Client: My target is an archaeal nicotinamide-nucleotide adenylyltransferase, and I have an 88-residue minibinder for it.

Target sequence: MIGVYIGRFQPFHLGHLEAVKYALSQVDFLYIIIGSAEKSHEFQNPFTIGERINMIKMSLEEEGIDCKRYMLLPLADVSSHALWTYHLDLLVKDYDVVFTNDPLTKRLFNERRIKVIEVPLKNREILSGTEIRRRMVKGEEWQSLVPKSVANYLFKIKGDERVKALYK

Starting design: DDFFEEQYEFLLEQLDKLIELAENVLDDDDDDDDDDIKFFNDEAFVFVIQFPQIYENLDDETKDKALKVFKKKYKELKKLIKELKRRR

Predicted starting complex, target first:
Amino acid sequence: MIGVYIGRFQPFHLGHLEAVKYALSQVDFLYIIIGSAEKSHEFQNPFTIGERINMIKMSLEEEGIDCKRYMLLPLADVSSHALWTYHLDLLVKDYDVVFTNDPLTKRLFNERRIKVIEVPLKNREILSGTEIRRRMVKGEEWQSLVPKSVANYLFKIKGDERVKALYK
Amino acid sequence: DDFFEEQYEFLLEQLDKLIELAENVLDDDDDDDDDDIKFFNDEAFVFVIQFPQIYENLDDETKDKALKVFKKKYKELKKLIKELKRRR
Repeated sequence: MIGVYIGRFQPFHLGHLEAVKYALSQVDFLYIIIGSAEKSHEFQNPFTIGERINMIKMSLEEEGIDCKRYMLLPLADVSSHALWTYHLDLLVKDYDVVFTNDPLTKRLFNERRIKVIEVPLKNREILSGTEIRRRMVKGEEWQSLVPKSVANYLFKIKGDERVKALYK
Repeated sequence: DDFFEEQYEFLLEQLDKLIELAENVLDDDDDDDDDDIKFFNDEAFVFVIQFPQIYENLDDETKDKALKVFKKKYKELKKLIKELKRRR
């Protein structure tokens, strides 16, 4: 069974890690699709595609997840929002199920009669990219909301300083 | 095993289709749209991200051949994209 998990990962956080682990408990192989791949250095999308790939790889390696069980694929935005799920089909040979809690994403795949599974998430209000970026702006503790390797990486690239500078 | 070889074959099929599309755009039209260039660049980038993840999981006997074939085709695609940009 082959699954798909889609997110922006701005940044990759513990909620994303739990979602990947949940998906891998249900499937043999997981495509991790990194949406809005072309966006960076804006408040809502502060990190480049390369930085986001590094965060995910480091986190999954730290967790001991076999690299044979997943693949990271960037997906650029398309001019038609309704077409992006078909754009995914050009990148991925086959998949059986999509893991997402996003209502629009669920609707788009359900309209194509593709199976969608919601991921059981805990602490969704604090485990979000929006909350992490807000904490970075305000100088609040955010490191406990991301995997240790991601926190170390963000420190190395001065990621919280970048987010703060992009605010406004 | 067979899964990653299938992924490699799929990647090559998609890369060949993209090369053919770029060739057709060069032959057929003097007008290049910024959206067309963006499309080709975005798709080319996917191959650069995807191929290493497949390559690391291929059998040792197939790795060297796979790398040579991919590099040749990717280089061809980049050349076509560069030509598309020049005609703008």

How does the design sit?

Consultant: Two helices make the contacts. The first lies against target Phe29, Tyr31 and the stretch from Leu90 to Lys93. The second covers the target strand from Met71 to Pro74 and reaches target His87 and Leu91. All structures and changes in binding here are computed, not measured. We compare each mutant with the template, meaning the best design so far.

Client: Take binder Phe10 to Met, Gln14 to Leu and Phe45 to Ile. Phe10 rests on target Leu91, Val92 and Lys93, Gln14 hydrogen-bonds to the target's Leu90 backbone, and Phe45 touches target Ile49 and Pro74. Is complex formation favoured or disfavoured?

Consultant: Strongly disfavoured in the prediction, which finds no reliable placement for the binder. Losing aromatic surface and a hydrogen-bonding side chain could both matter, but their effects cannot be separated.

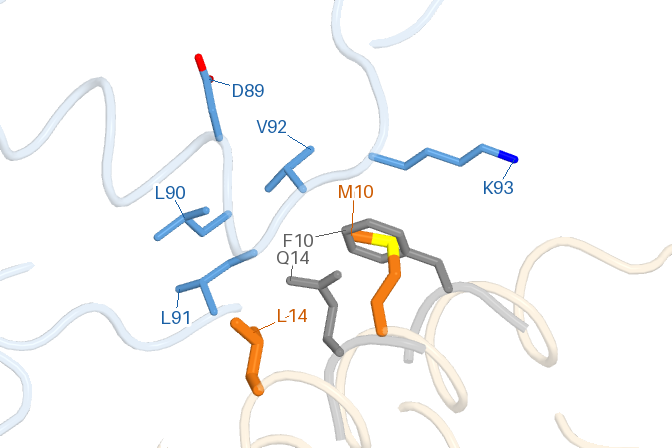
Binder Phe10 to Met and Gln14 to Leu beside target Asp89 to Lys93, with old side chains gray, new ones orange and target residues blue. Here and below, any dashes link polar atoms that lie close in one sampled model; the text follows the consensus of the predictions, so the two can differ.

Client: Suppose Gln14 to Leu comes with Phe10 to Gln and Val46 to Met. Val46 sits against target Leu91. An upgrade or a downgrade?

Consultant: A large predicted downgrade, again with no dependable binding mode. Both mutants remove the Phe10 ring and put Leu at 14, so those are suspects, though the longer Met46 might also crowd the interface.

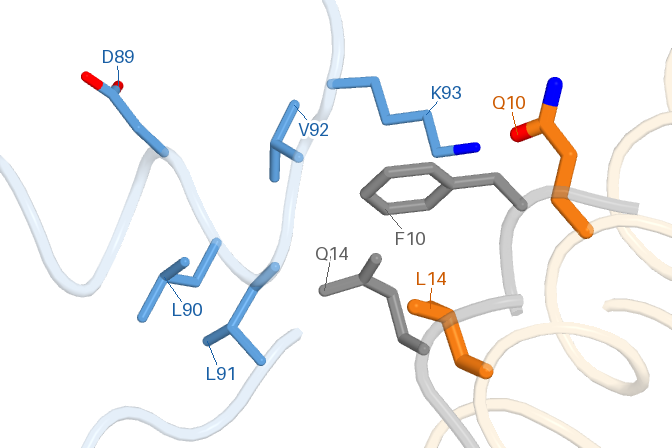
Binder Phe10 to Gln and Gln14 to Leu near target Leu90 to Lys93.

Client: Binder Glu43 hydrogen-bonds to target His87. With Glu43 to Met alone, would you call the result a stronger or weaker binder?

Consultant: Stronger, as modelled, and it becomes the template. Met43 gives up the hydrogen bond and settles against target Leu91. Binder Phe39 gains contact with target Leu90, while Phe10 loses Leu91. A flexible, nonpolar side chain probably suits this leucine-rich patch better than a carboxylate, which is costly to take out of water.

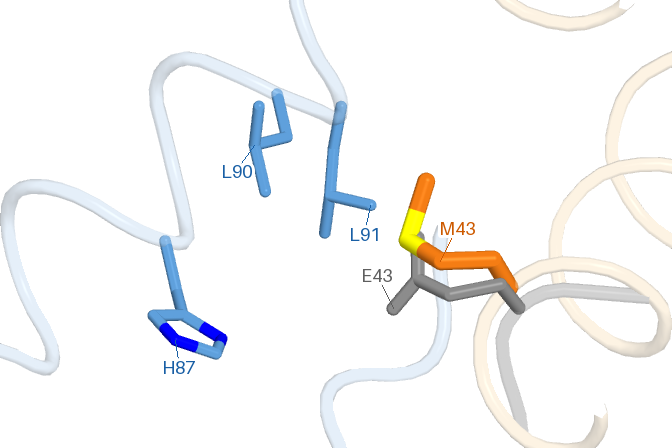
Binder Glu43 to Met with target His87, Leu90 and Leu91.

Client: Binder Gln7 hydrogen-bonds to target Tyr31. Is binding preserved with Gln7 to Arg?

Consultant: Yes, essentially preserved in the prediction, and the template stays. Arg7 keeps that bond, leans on target Lys93 and forms a salt bridge with target Asp94. The extra contacts bring no clear gain, perhaps because water competes well for charged groups.

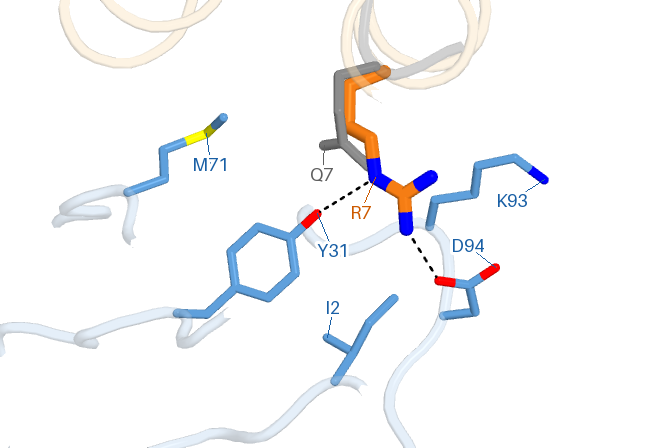
Binder Gln7 to Arg with target Tyr31, Lys93 and Asp94.

Client: What about Phe3 to His, Phe45 to Val and Val46 to Ala? Phe3 touches target Phe29, Phe45 meets target Ile49 and Pro74, and Val46 now contacts target Pro74 and Leu91. Do these favour the complex?

Consultant: Predicted formation is about unaffected, so none is kept. His3 and Ala46 retain their partners, while Val45 only grazes target Pro74. Elsewhere, binder Phe4 reaches target Met71, Gln7 bonds to the target's Leu91 backbone, Asn57 leaves target Lys68, and Glu6 nears the like-charged target Asp94. Gains and losses may cancel, but the Phe45 ring seems dispensable here.

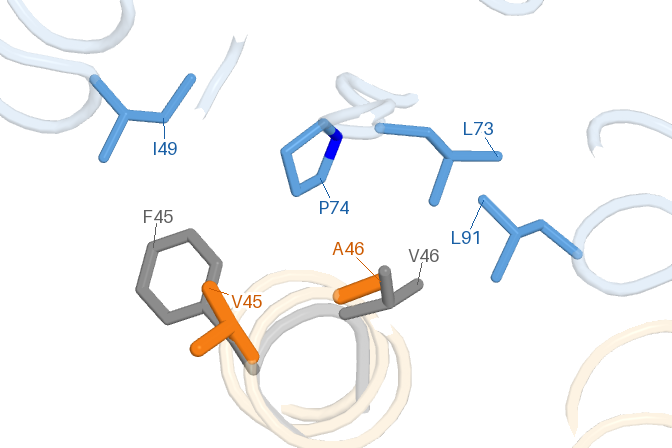
Binder Val46 to Ala and Phe45 to Val with target Ile49, Leu73, Pro74 and Leu91.

Client: Consider Glu6 to Ala, Phe10 to Val and Phe39 to His. Glu6 brushes target Lys93, Phe10 lies on target Val92 and Lys93, and Phe39 on target Leu90. Is that an upgrade?

Consultant: A steep computed downgrade, with the binder's position left uncertain. Val is much smaller than Phe, and His more polar, so the likely cost is poorer nonpolar cover of the target's Leu90 to Lys93 stretch.

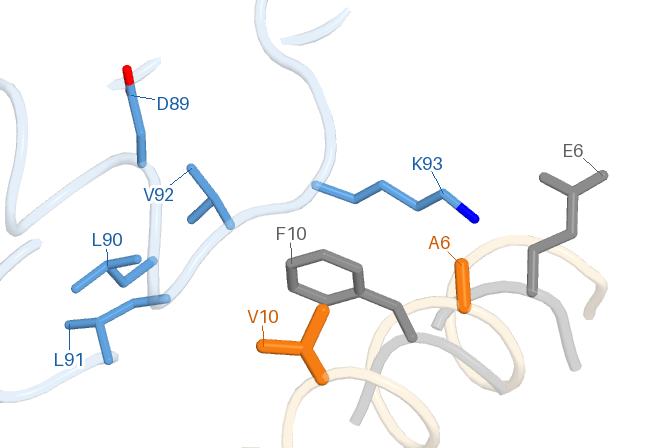
Binder Phe10 to Val and Glu6 to Ala beside target Leu90 to Lys93.

Client: Now Phe45 to His, Gln50 to Phe and Gln53 to Ser. Phe45 contacts target Ile49 and Pro74, and Gln50 target Met71 and Leu73. Gln53 lies along target Met71 and Leu72, hydrogen-bonding to the Leu72 backbone. Stronger or weaker?

Consultant: Predicted to be much weaker, with no trustworthy docked arrangement. Ser may be too short to reach the strand's backbone, Phe50 may be too bulky, and His45 brings polarity to a nonpolar spot. Any could contribute.

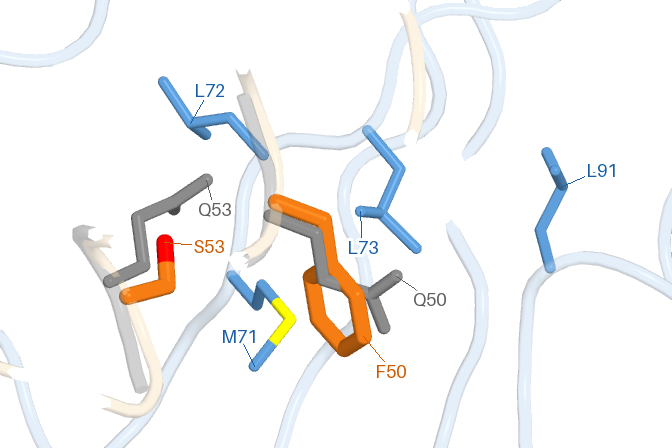
Binder Gln50 to Phe and Gln53 to Ser, overlaid on the template's pose, with target Met71, Leu72, Leu73 and Leu91.

Client: Is binding preserved with Glu6 to Gln, Phe10 to Gly and Gln53 to Gly? The first two border target Lys93, Phe10 also meets target Val92, and Gln53 holds the target's Leu72 backbone.

Consultant: No, predicted binding falls sharply, and no convincing complex emerges. Glycine removes side-chain contacts and tends to destabilize helices, so placing it in both could cost shape as well as grip.

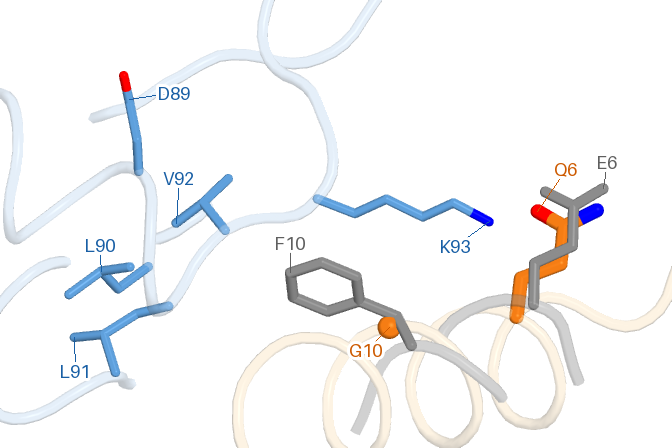
Binder Phe10 to Gly and Glu6 to Gln near target Leu90 to Lys93.

Client: Take binder Leu21 to Glu, Ile49 to Val and Asn57 to His. Leu21 has no lasting target contact, Ile49 touches target Ile53 and Pro74, and Asn57 touches target Lys68. Favoured or disfavoured?

Consultant: Favoured in the prediction, and all three enter the template. Val49 and His57 keep the same partners, Glu21 makes no consistent contact, and binder Phe10 regains target Leu91. The helices may seat a little differently, but the contacts do not identify a responsible change.

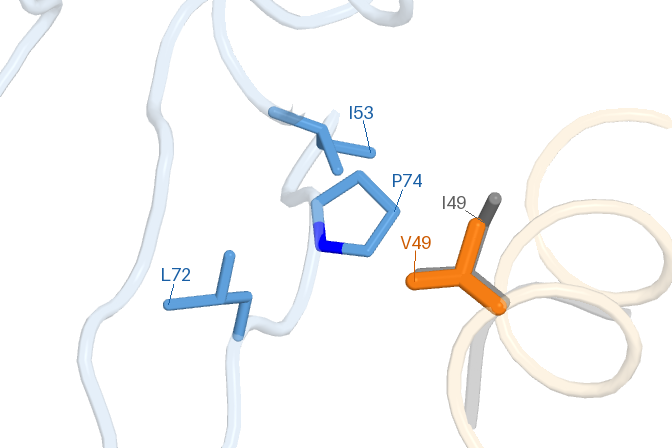
Binder Ile49 to Val with target Ile53, Leu72 and Pro74.

Client: How about Gln7 to Phe, Gln53 to Phe and His57 to Trp? The glutamines hydrogen-bond to target Tyr31 and the target's Leu72 backbone, respectively, and His57 rests on target Lys68. Upgrade or downgrade?

Consultant: A major predicted downgrade, leaving no credible placement. Phe cannot make either hydrogen bond, and the larger rings may not fit. Ser, Gly and Phe at 53 all appear in poor mutants, suggesting that Gln's reach and amide matter, though it never changes alone.

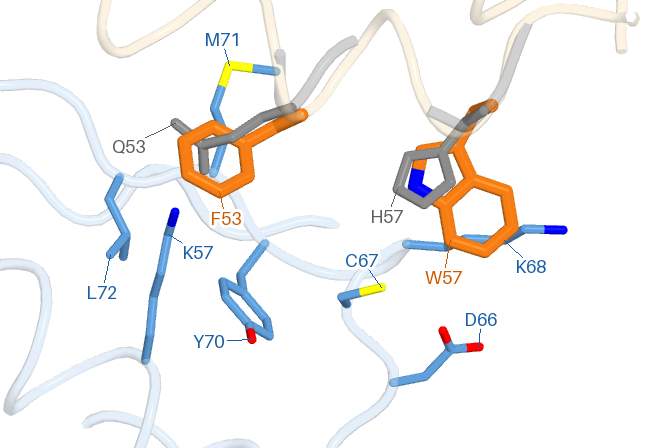
Binder Gln53 to Phe and His57 to Trp, overlaid on the template's pose, with target Lys68, Met71 and Leu72.

Client: Binder Gln50 touches target Met71 and Leu73, and now also bonds to the target's Leu91 backbone. Would Gln50 to Ala make a stronger or weaker binder?

Consultant: Neither; the prediction is comparable to before, and Gln50 stays. Ala loses the hydrogen bond and only skims target Met71 and Leu73, so those interactions apparently contribute little overall.

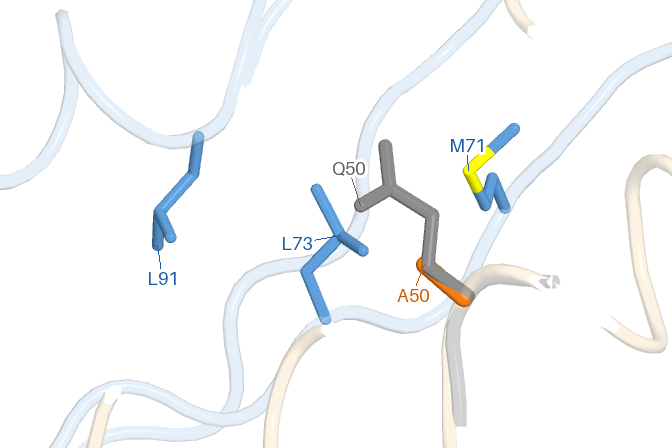
Binder Gln50 to Ala with target Met71, Leu73 and Leu91.

Client: Combine Gln7 to Arg, Gln14 to Ser and Val46 to Ala. Gln7 bonds to target Tyr31, Gln14 now hardly reaches target Leu90, and Val46 meets target Pro74 and Leu91. Is binding preserved?

Consultant: Preserved and improved, by prediction, making this the template. Arg7 keeps target Tyr31 and adds Lys93, Ser14 nestles against target Leu90 and bonds to its backbone, and Ala46 keeps its partners. Binder Phe3 gains target Ile2, Phe10 gains target Leu90, and Glu21 hydrogen-bonds to target Tyr86. Smaller side chains may let the helices sit closer. Arg7 and Ala46 appear in earlier neutral mutants, which hints at Ser14 without isolating it.

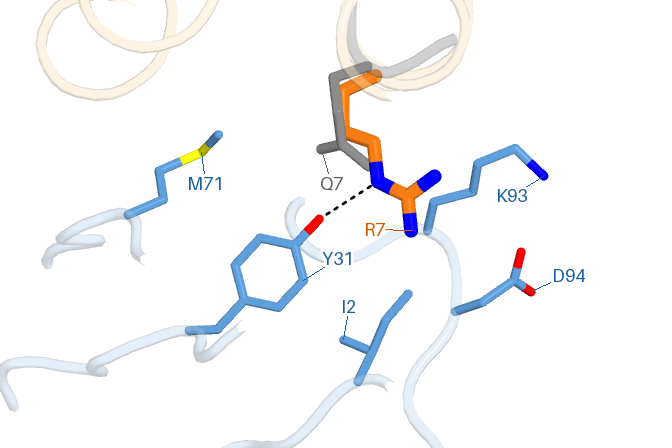
Binder Gln7 to Arg with target Ile2, Tyr31, Lys93 and Asp94.

Client: Try Phe4 to Met, Lys38 to Arg and Phe47 to Tyr. Phe4 lies against target Phe29 and Lys68, Lys38 bonds to the target's Asp77 backbone, and Phe47 touches target Leu91. Is the complex favoured?

Consultant: Disfavoured, as computed. Met4 trades target Lys68 for Met71, and Arg38 loses the backbone bond. Tyr47 adds one to target Leu90, but binder Ser14 no longer presses against that residue, and Met43 loses target His87. The new bond apparently cannot offset the losses.

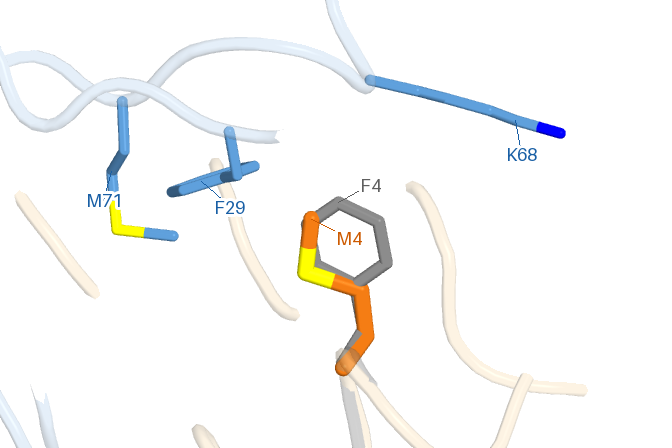
Binder Phe4 to Met with target Phe29, Lys68 and Met71.

Client: And Phe4 to Val, Glu6 to Arg and Phe39 to Met? Phe4 contacts target Phe29 and Lys68, Glu6 lies against target Lys93, and Phe39 spans target Tyr86, His87 and Leu90. An upgrade or a downgrade?

Consultant: A predicted downgrade. Val4 and Arg6 make no lasting target contact, Met39 keeps only target His87, and binder Arg7 loses target Lys93. Lost ring surface is a plausible cause, as is placing a positive charge near that lysine.

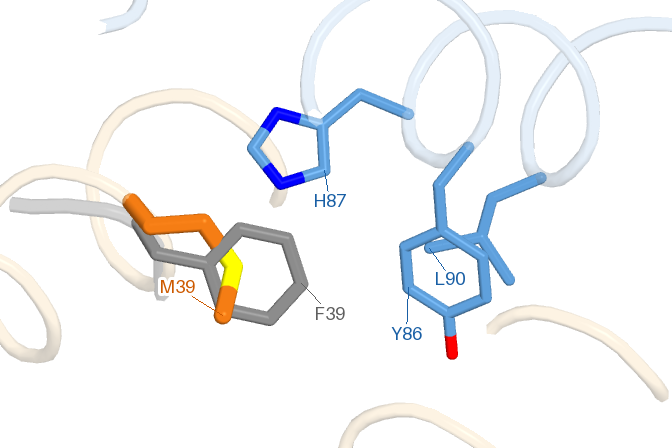
Binder Phe39 to Met with target Tyr86, His87 and Leu90.

Client: Suppose Phe4, on target Phe29 and Lys68, changes to Trp, along with binder Glu20 to Ser and Asp35 to Lys, where neither residue regularly touches the target. Stronger or weaker?

Consultant: Comparable in the prediction, so the template stands. Trp4 keeps both partners, while Ser20 and Lys35 stay clear of the target. An aromatic ring seems able to span target Phe29 and Lys68 where Met and Val do not.

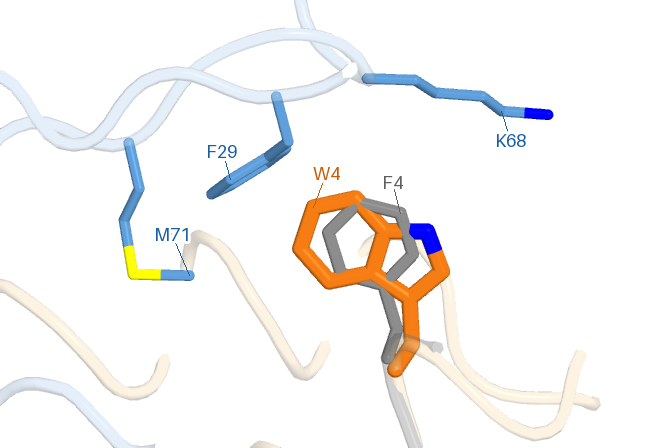
Binder Phe4 to Trp with target Phe29, Lys68 and Met71.

Client: Is binding preserved with Phe4 to Met, Phe39 to Tyr and Ala46 to Arg? Phe4 meets target Phe29 and Lys68, Phe39 covers target Tyr86, His87 and Leu90, and Ala46 faces target Pro74 and Leu91.

Consultant: No, predicted binding is greatly reduced. Met4 again swaps target Lys68 for Met71, and Tyr39 loses regular contact. Arg46 keeps its partners and bonds to the backbone of target Leu90 and Leu91, yet binder Ser14 lets go of Leu90, and Phe10 of Leu91. Arg may wedge the surfaces apart, consistent with the poor mutant carrying Met46, though neither is isolated.

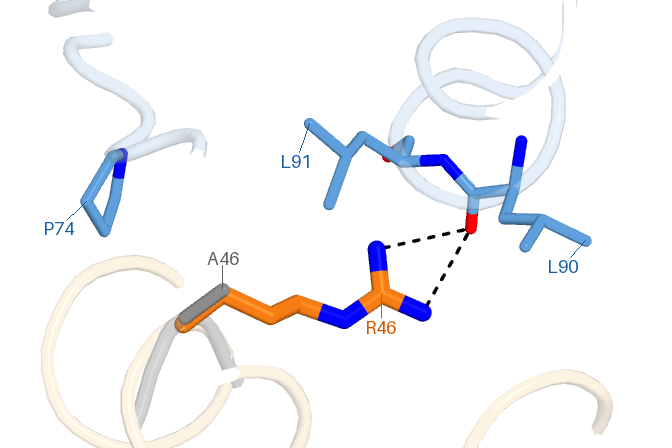
Binder Ala46 to Arg with target Pro74, Leu90 and Leu91.

Client: Which design is best overall?

Consultant: The template carrying Arg7, Ser14, Glu21, Met43, Ala46, Val49 and His57. It is predicted to bind far better than the starting design, with a confidently modelled interface.

Final design: DDFFEERYEFLLESLDKLIEEAENVLDDDDDDDDDDIKFFNDMAFAFVVQFPQIYEHLDDETKDKALKVFKKKYKELKKLIKELKRRR

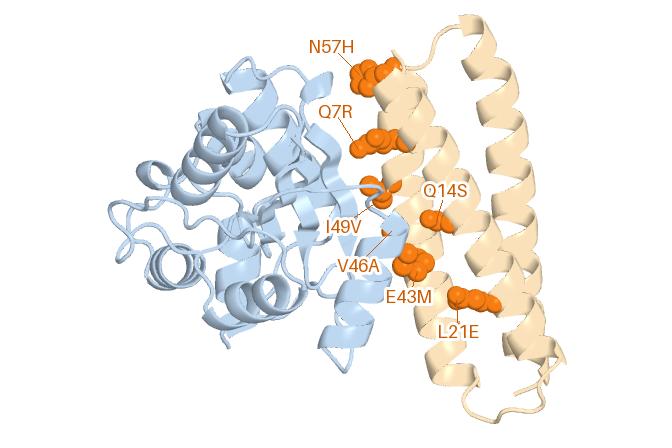
The whole final complex, with the target pale blue, the binder pale orange and side chains that differ from the start as orange spheres.

Client: So what does this target want from a binder?

Consultant: The predictions favour nonpolar cover around target Leu90 and Leu91, supplied by binder Phe10, Phe39, Met43 and Phe47. Met43 is the only gain shown in isolation; most other preferences are inferred from combined changes. They favour a small residue at 46, Ser at 14 beside the target's Leu90 backbone, and Phe or Trp at 4 against target Phe29 and Lys68. They also favour Gln53 on the target's Leu72 backbone and a hydrogen-bonding Gln or Arg at 7 for target Tyr31. Binder positions 3, 45 and 50 tolerate some smaller residues.

Avoid replacing Phe10 or Phe39, putting long side chains at 46, or trading those hydrogen-bonding residues for bulky nonpolar ones. An added hydrogen bond or salt bridge does not by itself promise better predicted binding.